The target is a Tat pathway signal sequence domain protein from Lactobacillaceae.

Target sequence: MTLKNSLLIGTTALALGMVSGVSKPVNGQAATFSHYIRSHVWIRTTDGTQGGYHDKTTFTNRTATVRDKYLGTQVWRFYNLRKTNSRTYYANFRTINHGKKYPVKIQLRSKNTIWLVHKHFWHLKGNYTGNSNFGAVIFKRA

Starting binder sequence: MLSEEVRELIEELEKKARDNGLFVSIFIEEGDDYVKIYFSFSLEDSINDYARAYFKVPKNEKALIELLKELIKAFD

Structure prediction before any mutation:
Amino acid sequence: MTLKNSLLIGTTALALGMVSGVSKPVNGQAATFSHYIRSHVWIRTTDGTQGGYHDKTTFTNRTATVRDKYLGTQVWRFYNLRKTNSRTYYANFRTINHGKKYPVKIQLRSKNTIWLVHKHFWHLKGNYTGNSNFGAVIFKRA
Amino acid sequence: MLSEEVRELIEELEKKARDNGLFVSIFIEEGDDYVKIYFSFSLEDSINDYARAYFKVPKNEKALIELLKELIKAFD
Repeated sequence: MTLKNSLLIGTTALALGMVSGVSKPVNGQAATFSHYIRSHVWIRTTDGTQGGYHDKTTFTNRTATVRDKYLGTQVWRFYNLRKTNSRTYYANFRTINHGKKYPVKIQLRSKNTIWLVHKHFWHLKGNYTGNSNFGAVIFKRA
Repeated sequence: MLSEEVRELIEELEKKARDNGLFVSIFIEEGDDYVKIYFSFSLEDSINDYARAYFKVPKNEKALIELLKELIKAFD
């Protein structure tokens, strides 16, 4: 992938104090996604991008099946999934079946909203109005 | 139309993201009273982006600089 001209915008995320550049599991009990998460259909979406996402998504014990209109069905895998409270999970995930695993937080923000956030955005705070979820993959309940 | 300071911050943000395994694509669209900034994130070894975001800020260099500094700080 060649690097091109690029610019980005920030949001606020929960601070957990994770060390940048080191991918280690956070504390928590080994887990699977809750029944609540697994029993609903979710829609991957995003705030205001050109073309935006609108992908039907279902969760299993440790995966998310994302039905991308253009790229087809993807299975996102969550390794070392751990739960720190009733609404928050941590894992190392991949969107493809090889390569690096990336540390993420998965959080049930409300009964209708899941955020999946890469480690580097876990404690991002910003004064930007209208987008406090920068860097999050957002799932809305269908 | 971007000032040198803004361009330097953009380059710093791109470098910080790359050093942390994220590729970021940014597109800026200037209007009369606002700037729209679009973001696409991809993981280092993925052919697909995983997340997108944008925001609309007043056409005001101070606001844009403040935002870029906050984004850079996220990688500290």

All structures and outcomes here are computed predictions, and none has been tested by experiment.

What happens when binder loop residue Asp49 is mutated to Val? Predicted binding is improved, and this variant becomes the working design. The starting binder has no reliable placement on the target, whereas Val49 settles against target Trp76 and Thr95. A small hydrophobic side chain probably suits the tryptophan ring better than a carboxylate, which is costly to strip of water.

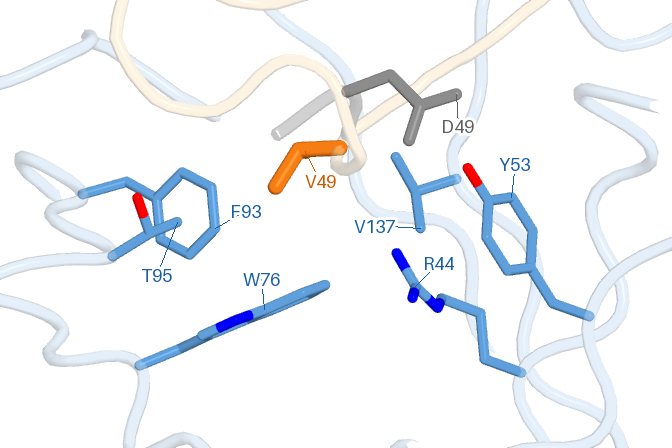
Asp49 to Val near target Trp76 and Thr95, with the old side chain gray, the new one orange and target residues blue. Each close-up shows one of several predicted models, with close polar atoms joined by dashes; the description keeps to bonds found in a majority of the models.

How does Gly21 to Asp, in another binder loop, fare? Predicted affinity decreases, so Gly21 stays. The glycine only grazes target Lys100 and Tyr102, and with Asp the binder cannot be placed with confidence. An acid near a lysine looks reasonable, and the contacts do not explain this result.

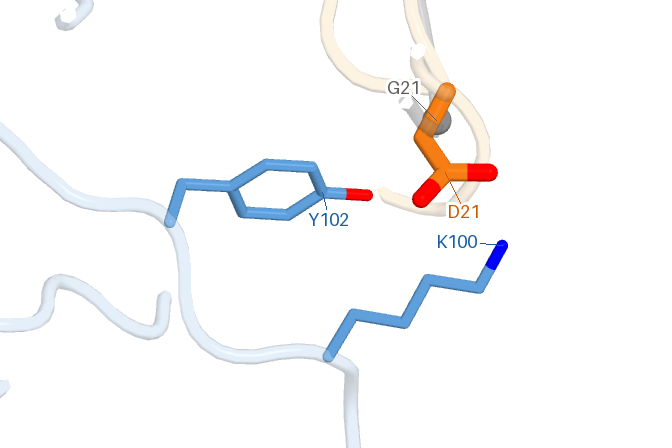
Gly21 to Asp, with target Lys100 and Tyr102.

Does Leu13 to Ser, in the binder's first helix, matter? Predicted binding is essentially unchanged, and the mutation is not kept. Leu13 just brushes target His120, while Ser has no consistent partner, suggesting a peripheral position. Elsewhere, binder Leu71 meets His120, and binder Glu44 stops packing against target Lys100.

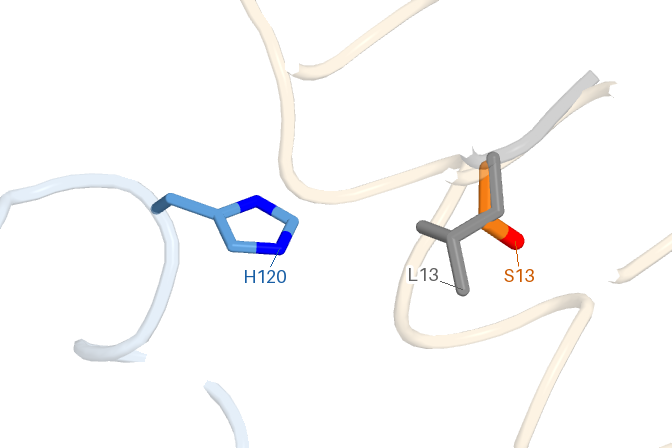
Leu13 to Ser, with target His120.

What does Ala51 to Tyr do in the binder's third strand? The calculation disfavors it. Ala51 lies against target Gly135 and Ala136. Tyr keeps Gly135 and reaches target Leu116, Val117, His118, Phe121 and Val137, but binder Asn48 loses its backbone hydrogen bond to target Tyr53, and binder Phe55 and Glu70 leave target Leu124. The ring may make room for itself at the expense of the fit elsewhere.

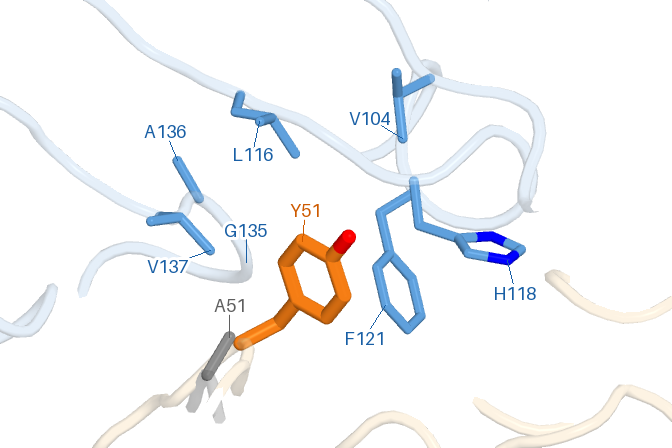
Ala51 to Tyr, with target Leu116, His118, Phe121, Gly135 and Val137.

What about Val57 to Met, farther along that strand? Predicted binding is much weaker. Val57 makes only glancing contact with target Tyr128, yet the variant has no dependable pose. So little contact cannot explain the drop; perhaps the β-branched valine supports the binder's own fold.

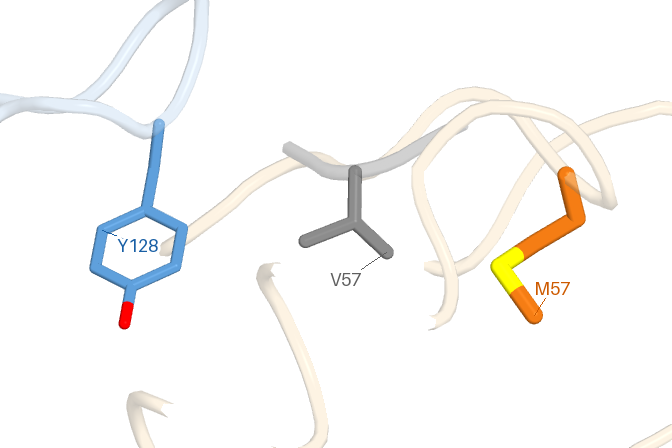
Val57 to Met near target Tyr128, with the variant laid onto the earlier design's pose.

How does the binder respond to Leu67 to Asn with Phe75 to Glu, both in its second helix? Predicted affinity stays about the same, and neither mutation is retained. Leu67 rests on target Tyr128 and Phe75 on target His120, while their polar replacements make no lasting contact. Binder Leu22 now meets target His120 and Phe121, which may compensate.

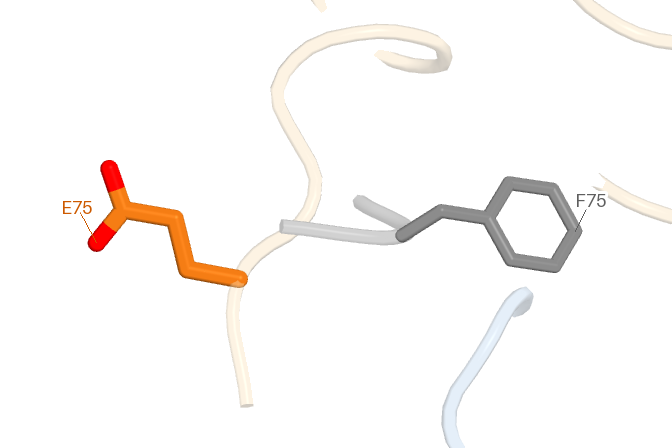
Phe75 to Glu, with the old binder laid onto the new pose and no target residue close enough to draw.

What follows from Ser40 to Thr with Phe41 to Gln, in the binder's second strand? Predicted binding is reduced. Ser40 has no regular target partner, Phe41 lies against target Phe121 and Gly135, and the variant's placement is uncertain. Losing aromatic packing is a plausible cause, but the two mutations cannot be judged separately.

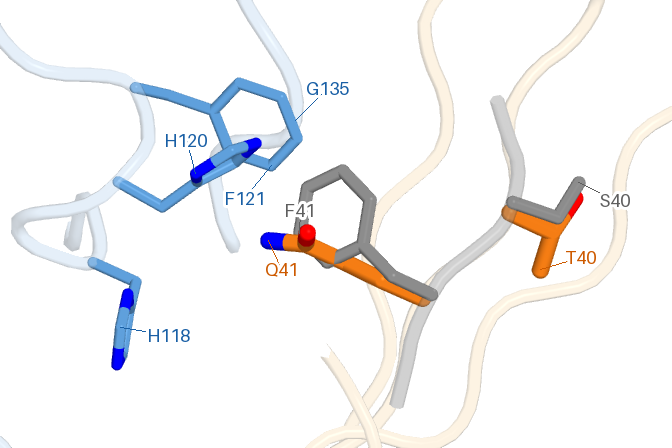
Ser40 to Thr and Phe41 to Gln, with target His118, His120, Phe121 and Gly135.

What is the effect of Asp45 to Val, in a binder loop? Predicted affinity decreases sharply, and no convincing pose remains. Asp45 contacts target Ile96, Lys100 and Tyr102, hydrogen bonding to Tyr102 and to the Lys100 backbone. Valine's side chain cannot form hydrogen bonds, so the swap that helps at position 49 probably removes a polar anchor here.

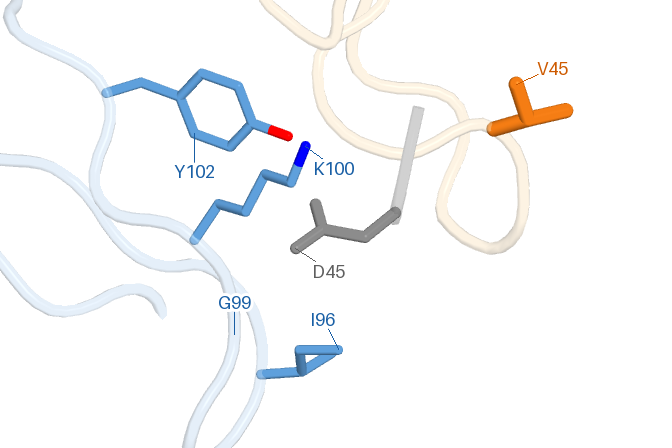
Asp45 to Val near target Ile96, Lys100 and Tyr102, with the variant laid onto the earlier design's pose.

Where does Tyr54 to Ser, in the third strand, lead? Predicted binding is weaker. Binder Tyr54 covers target Gly130, and the Ser variant has no well-defined position on the target. Glycine leaves its backbone exposed for a flat ring to lie on, an arrangement serine is probably too small to reproduce.

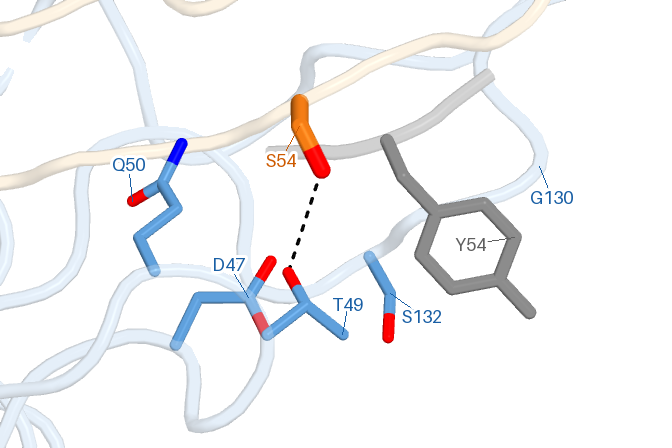
Tyr54 to Ser, with target Gly130 and Ser132.

How is Glu44 to Trp, in a binder loop, received? It is strongly disfavored by the calculation. Glu44 leans on target Lys100 and forms a salt bridge with it, whereas the Trp variant cannot be placed reliably. The lost charge pair may matter, as may the difficulty of fitting a bulky indole into this loop.

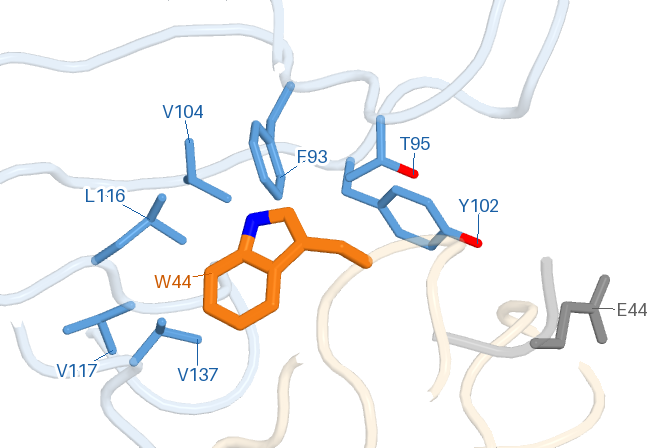
Glu44 to Trp near target Phe93, Thr95 and Tyr102, with the variant laid onto the earlier design's pose.

What comes of pairing Ser46 to Asn, in the same loop, with Glu70 to Tyr, in the second helix? Predicted affinity increases, and both mutations enter the working design. Asn46 preserves serine's hydrogen bond to target Thr95, while its packing moves from Thr95 to target Ile96. Glu70 touches target Leu124 and hydrogen bonds to target Tyr128; Tyr70 stays on Leu124 and bonds instead to the backbone of target Lys125. A ring with a polar tip seems suited to this mixed surface, but the pose also shifts, and neither mutation can take sole credit.

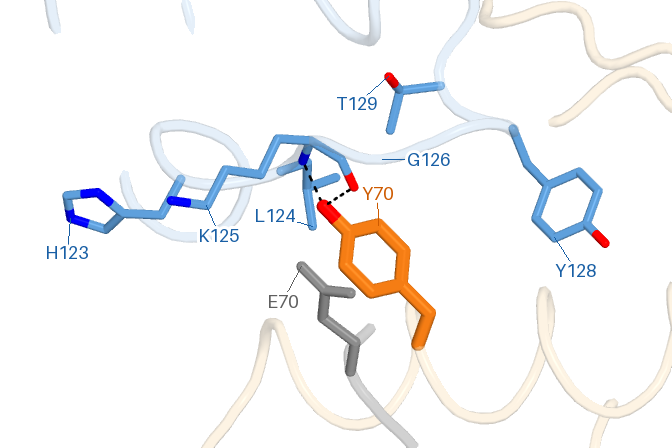
Glu70 to Tyr, with target Leu124, Lys125 and Tyr128.

What does Ala51 to Ser do in the third strand? Predicted binding is about unchanged, so Ala51 remains. Ser keeps the contacts with target Gly135 and Ala136 and adds a hydrogen bond to the Gly135 backbone in a shifted pose. That bond may merely repay the cost of taking a hydroxyl out of water. Alongside the Tyr result, this suggests that small size matters more than polarity here.

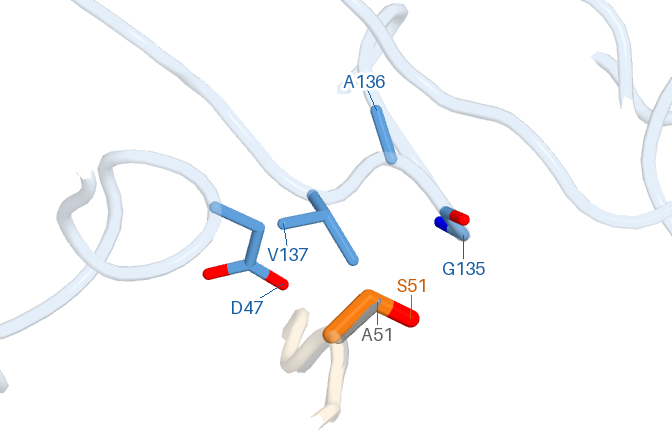
Ala51 to Ser near target Gly135, Ala136 and Val137, with the old binder laid onto the new pose.

How does Gly21 to Asp fare in the present working design? Predicted binding is stronger, and the mutation is carried forward. Where glycine skims target Tyr102, Asp21 packs against it, hydrogen bonds to it through its own backbone and forms a salt bridge with target Lys100. The pose shifts, and binder Leu22 and Glu44 also engage Tyr102. The same mutation is disfavored before Asn46 and Tyr70 are present, so those residues may position the binder to use the charge pair.

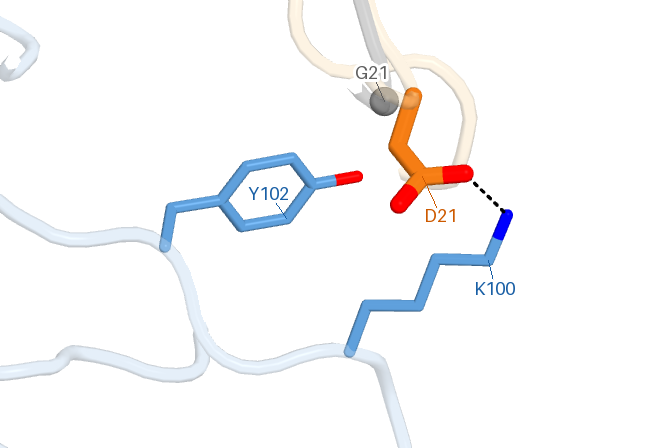
Gly21 to Asp, with target Lys100 and Tyr102.

What results from Phe41 to Trp, in the second strand, together with Asp45 to Met, in the following loop? Predicted binding is greatly reduced. Trp41 keeps target Phe121, adds target His118 and Val137, and hydrogen bonds to the backbone of target Gly135. Met45, however, loses Asp45's hold on target Ile96, Lys100 and Tyr102, and binder Asp21 and Leu22 leave Tyr102 as the pose moves. The earlier Val45 result points to the missing aspartate, though Trp41's own effect is unknown.

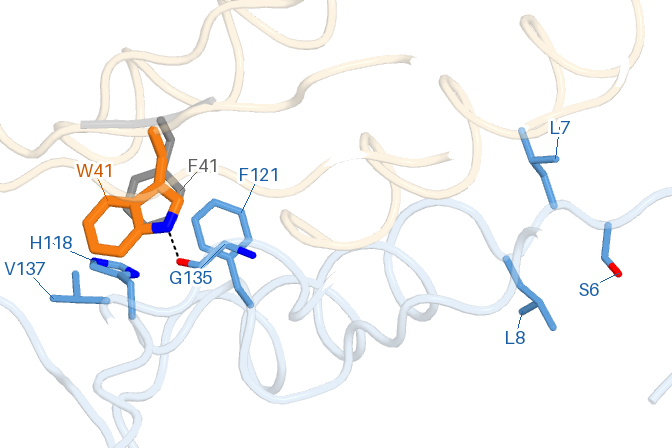
Phe41 to Trp, with target His118, Phe121, Gly135 and Val137.

What difference does Phe39 to Tyr make in the second strand? The calculation favors it, and it joins the working design. Phe39 has no persistent target contact, but Tyr39 hydrogen bonds to target His120 and packs against His120 and Phe121. In the shifted pose, binder Asn20 and Ala74 give up their hydrogen bonds to His120. The added hydroxyl probably lets one residue offer both a polar partner and an aromatic surface.

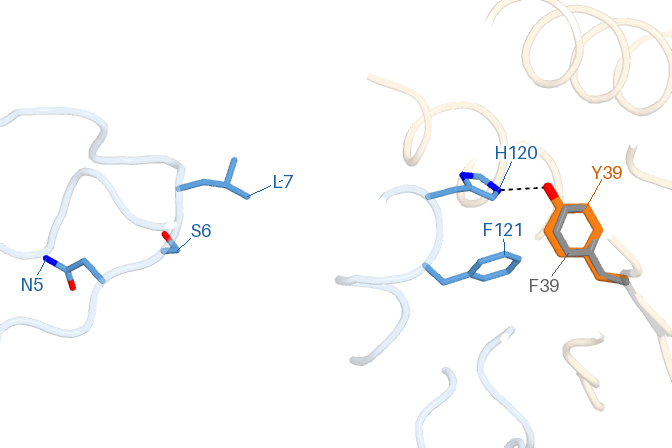
Phe39 to Tyr, with target His120 and Phe121.

How does the binder respond to Asn48 to Arg, in a loop? Predicted affinity decreases. Both residues use their backbone to hydrogen bond to target Arg44 and Tyr53, and both touch target Leu71. Arg adds packing against target Tyr53 and Tyr70 and a salt bridge with target Asp68. Meanwhile, binder Val49 loses target Thr95, and binder Asn46 moves from Ile96 to Thr95. An exposed salt bridge may be worth too little to offset that disturbance.

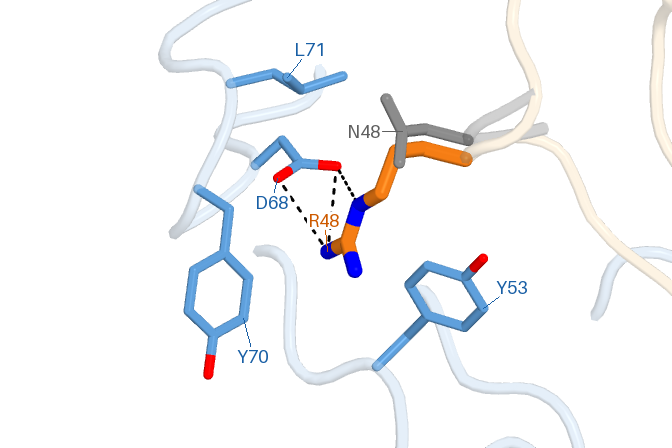
Asn48 to Arg, with target Tyr53, Asp68, Tyr70 and Leu71.

What about Lys56 to Arg, in the third strand, with Ala74 to Asp, in the second helix? Predicted binding is weaker. Lys56 grazes target Asn131, and Arg just as lightly meets target Gly130. Ala74 sits at the edge of target His120 and Leu124, while Asp74 contacts and hydrogen bonds to His120. These contacts do not account for the decline, and either mutation could be responsible.

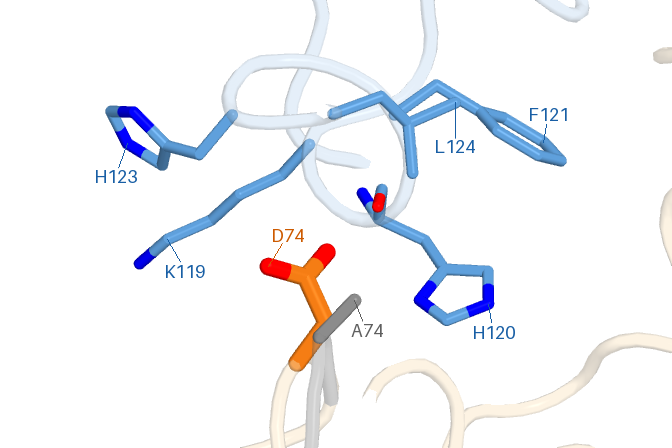
Ala74 to Asp, with target His120, Phe121 and Leu124.

Does Ala53 to Asn, in the binder's third strand, alter anything? Predicted binding is effectively unchanged, and Ala53 stays. Both side chains rest against target Phe134, and the amide gains no hydrogen bond to the target, which may be why it brings no advantage.

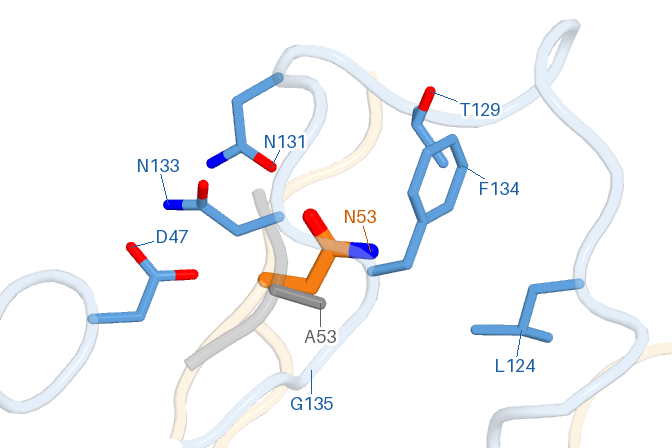
Ala53 to Asn, with target Asn133, Phe134 and Gly135.

The best design overall carries Gly21 to Asp, Phe39 to Tyr, Ser46 to Asn, Asp49 to Val and Glu70 to Tyr. The calculation favors it strongly over the starting binder and models its interface with confidence.

Final binder sequence: MLSEEVRELIEELEKKARDNDLFVSIFIEEGDDYVKIYYSFSLEDNINVYARAYFKVPKNEKALIELLKYLIKAFD

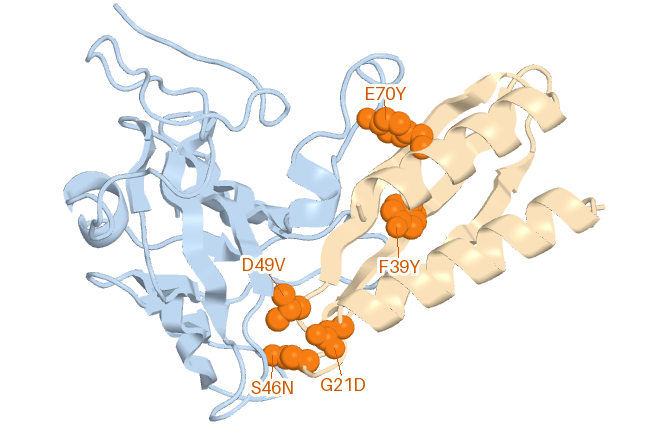
The whole final complex, with the target pale blue, the binder pale orange and side chains that differ from the start as orange spheres.

Around target Lys100 and Tyr102, the predictions favor acidic binder loops: Asp45 for hydrogen bonds, Glu44 beside it, and Asp21 for a salt bridge once Asn46 and Tyr70 are present. Nearby, they favor a small hydrophobic residue at binder position 49 against target Trp76 and Thr95, with Asn46 hydrogen bonding to target Gln74 and Thr95, and the Asn48 backbone to target Arg44 and Tyr53.

Against target His120 and Phe121, the modelled interface relies on aromatic binder residues, Tyr39 with its hydroxyl and Phe41 alongside. Binder Tyr70 covers target Leu124 and Tyr128 while bonding to the neighboring backbone, and binder position 51 is best kept small against target Gly135 and Ala136.

The predictions argue against hydrophobic replacements for binder Glu44 or Asp45, Tyr at 51, Arg at 48, Ser at 54 and Met at 57. Added contacts are favored mainly when the anchors around target Thr95, Tyr102 and Leu124 stay in place.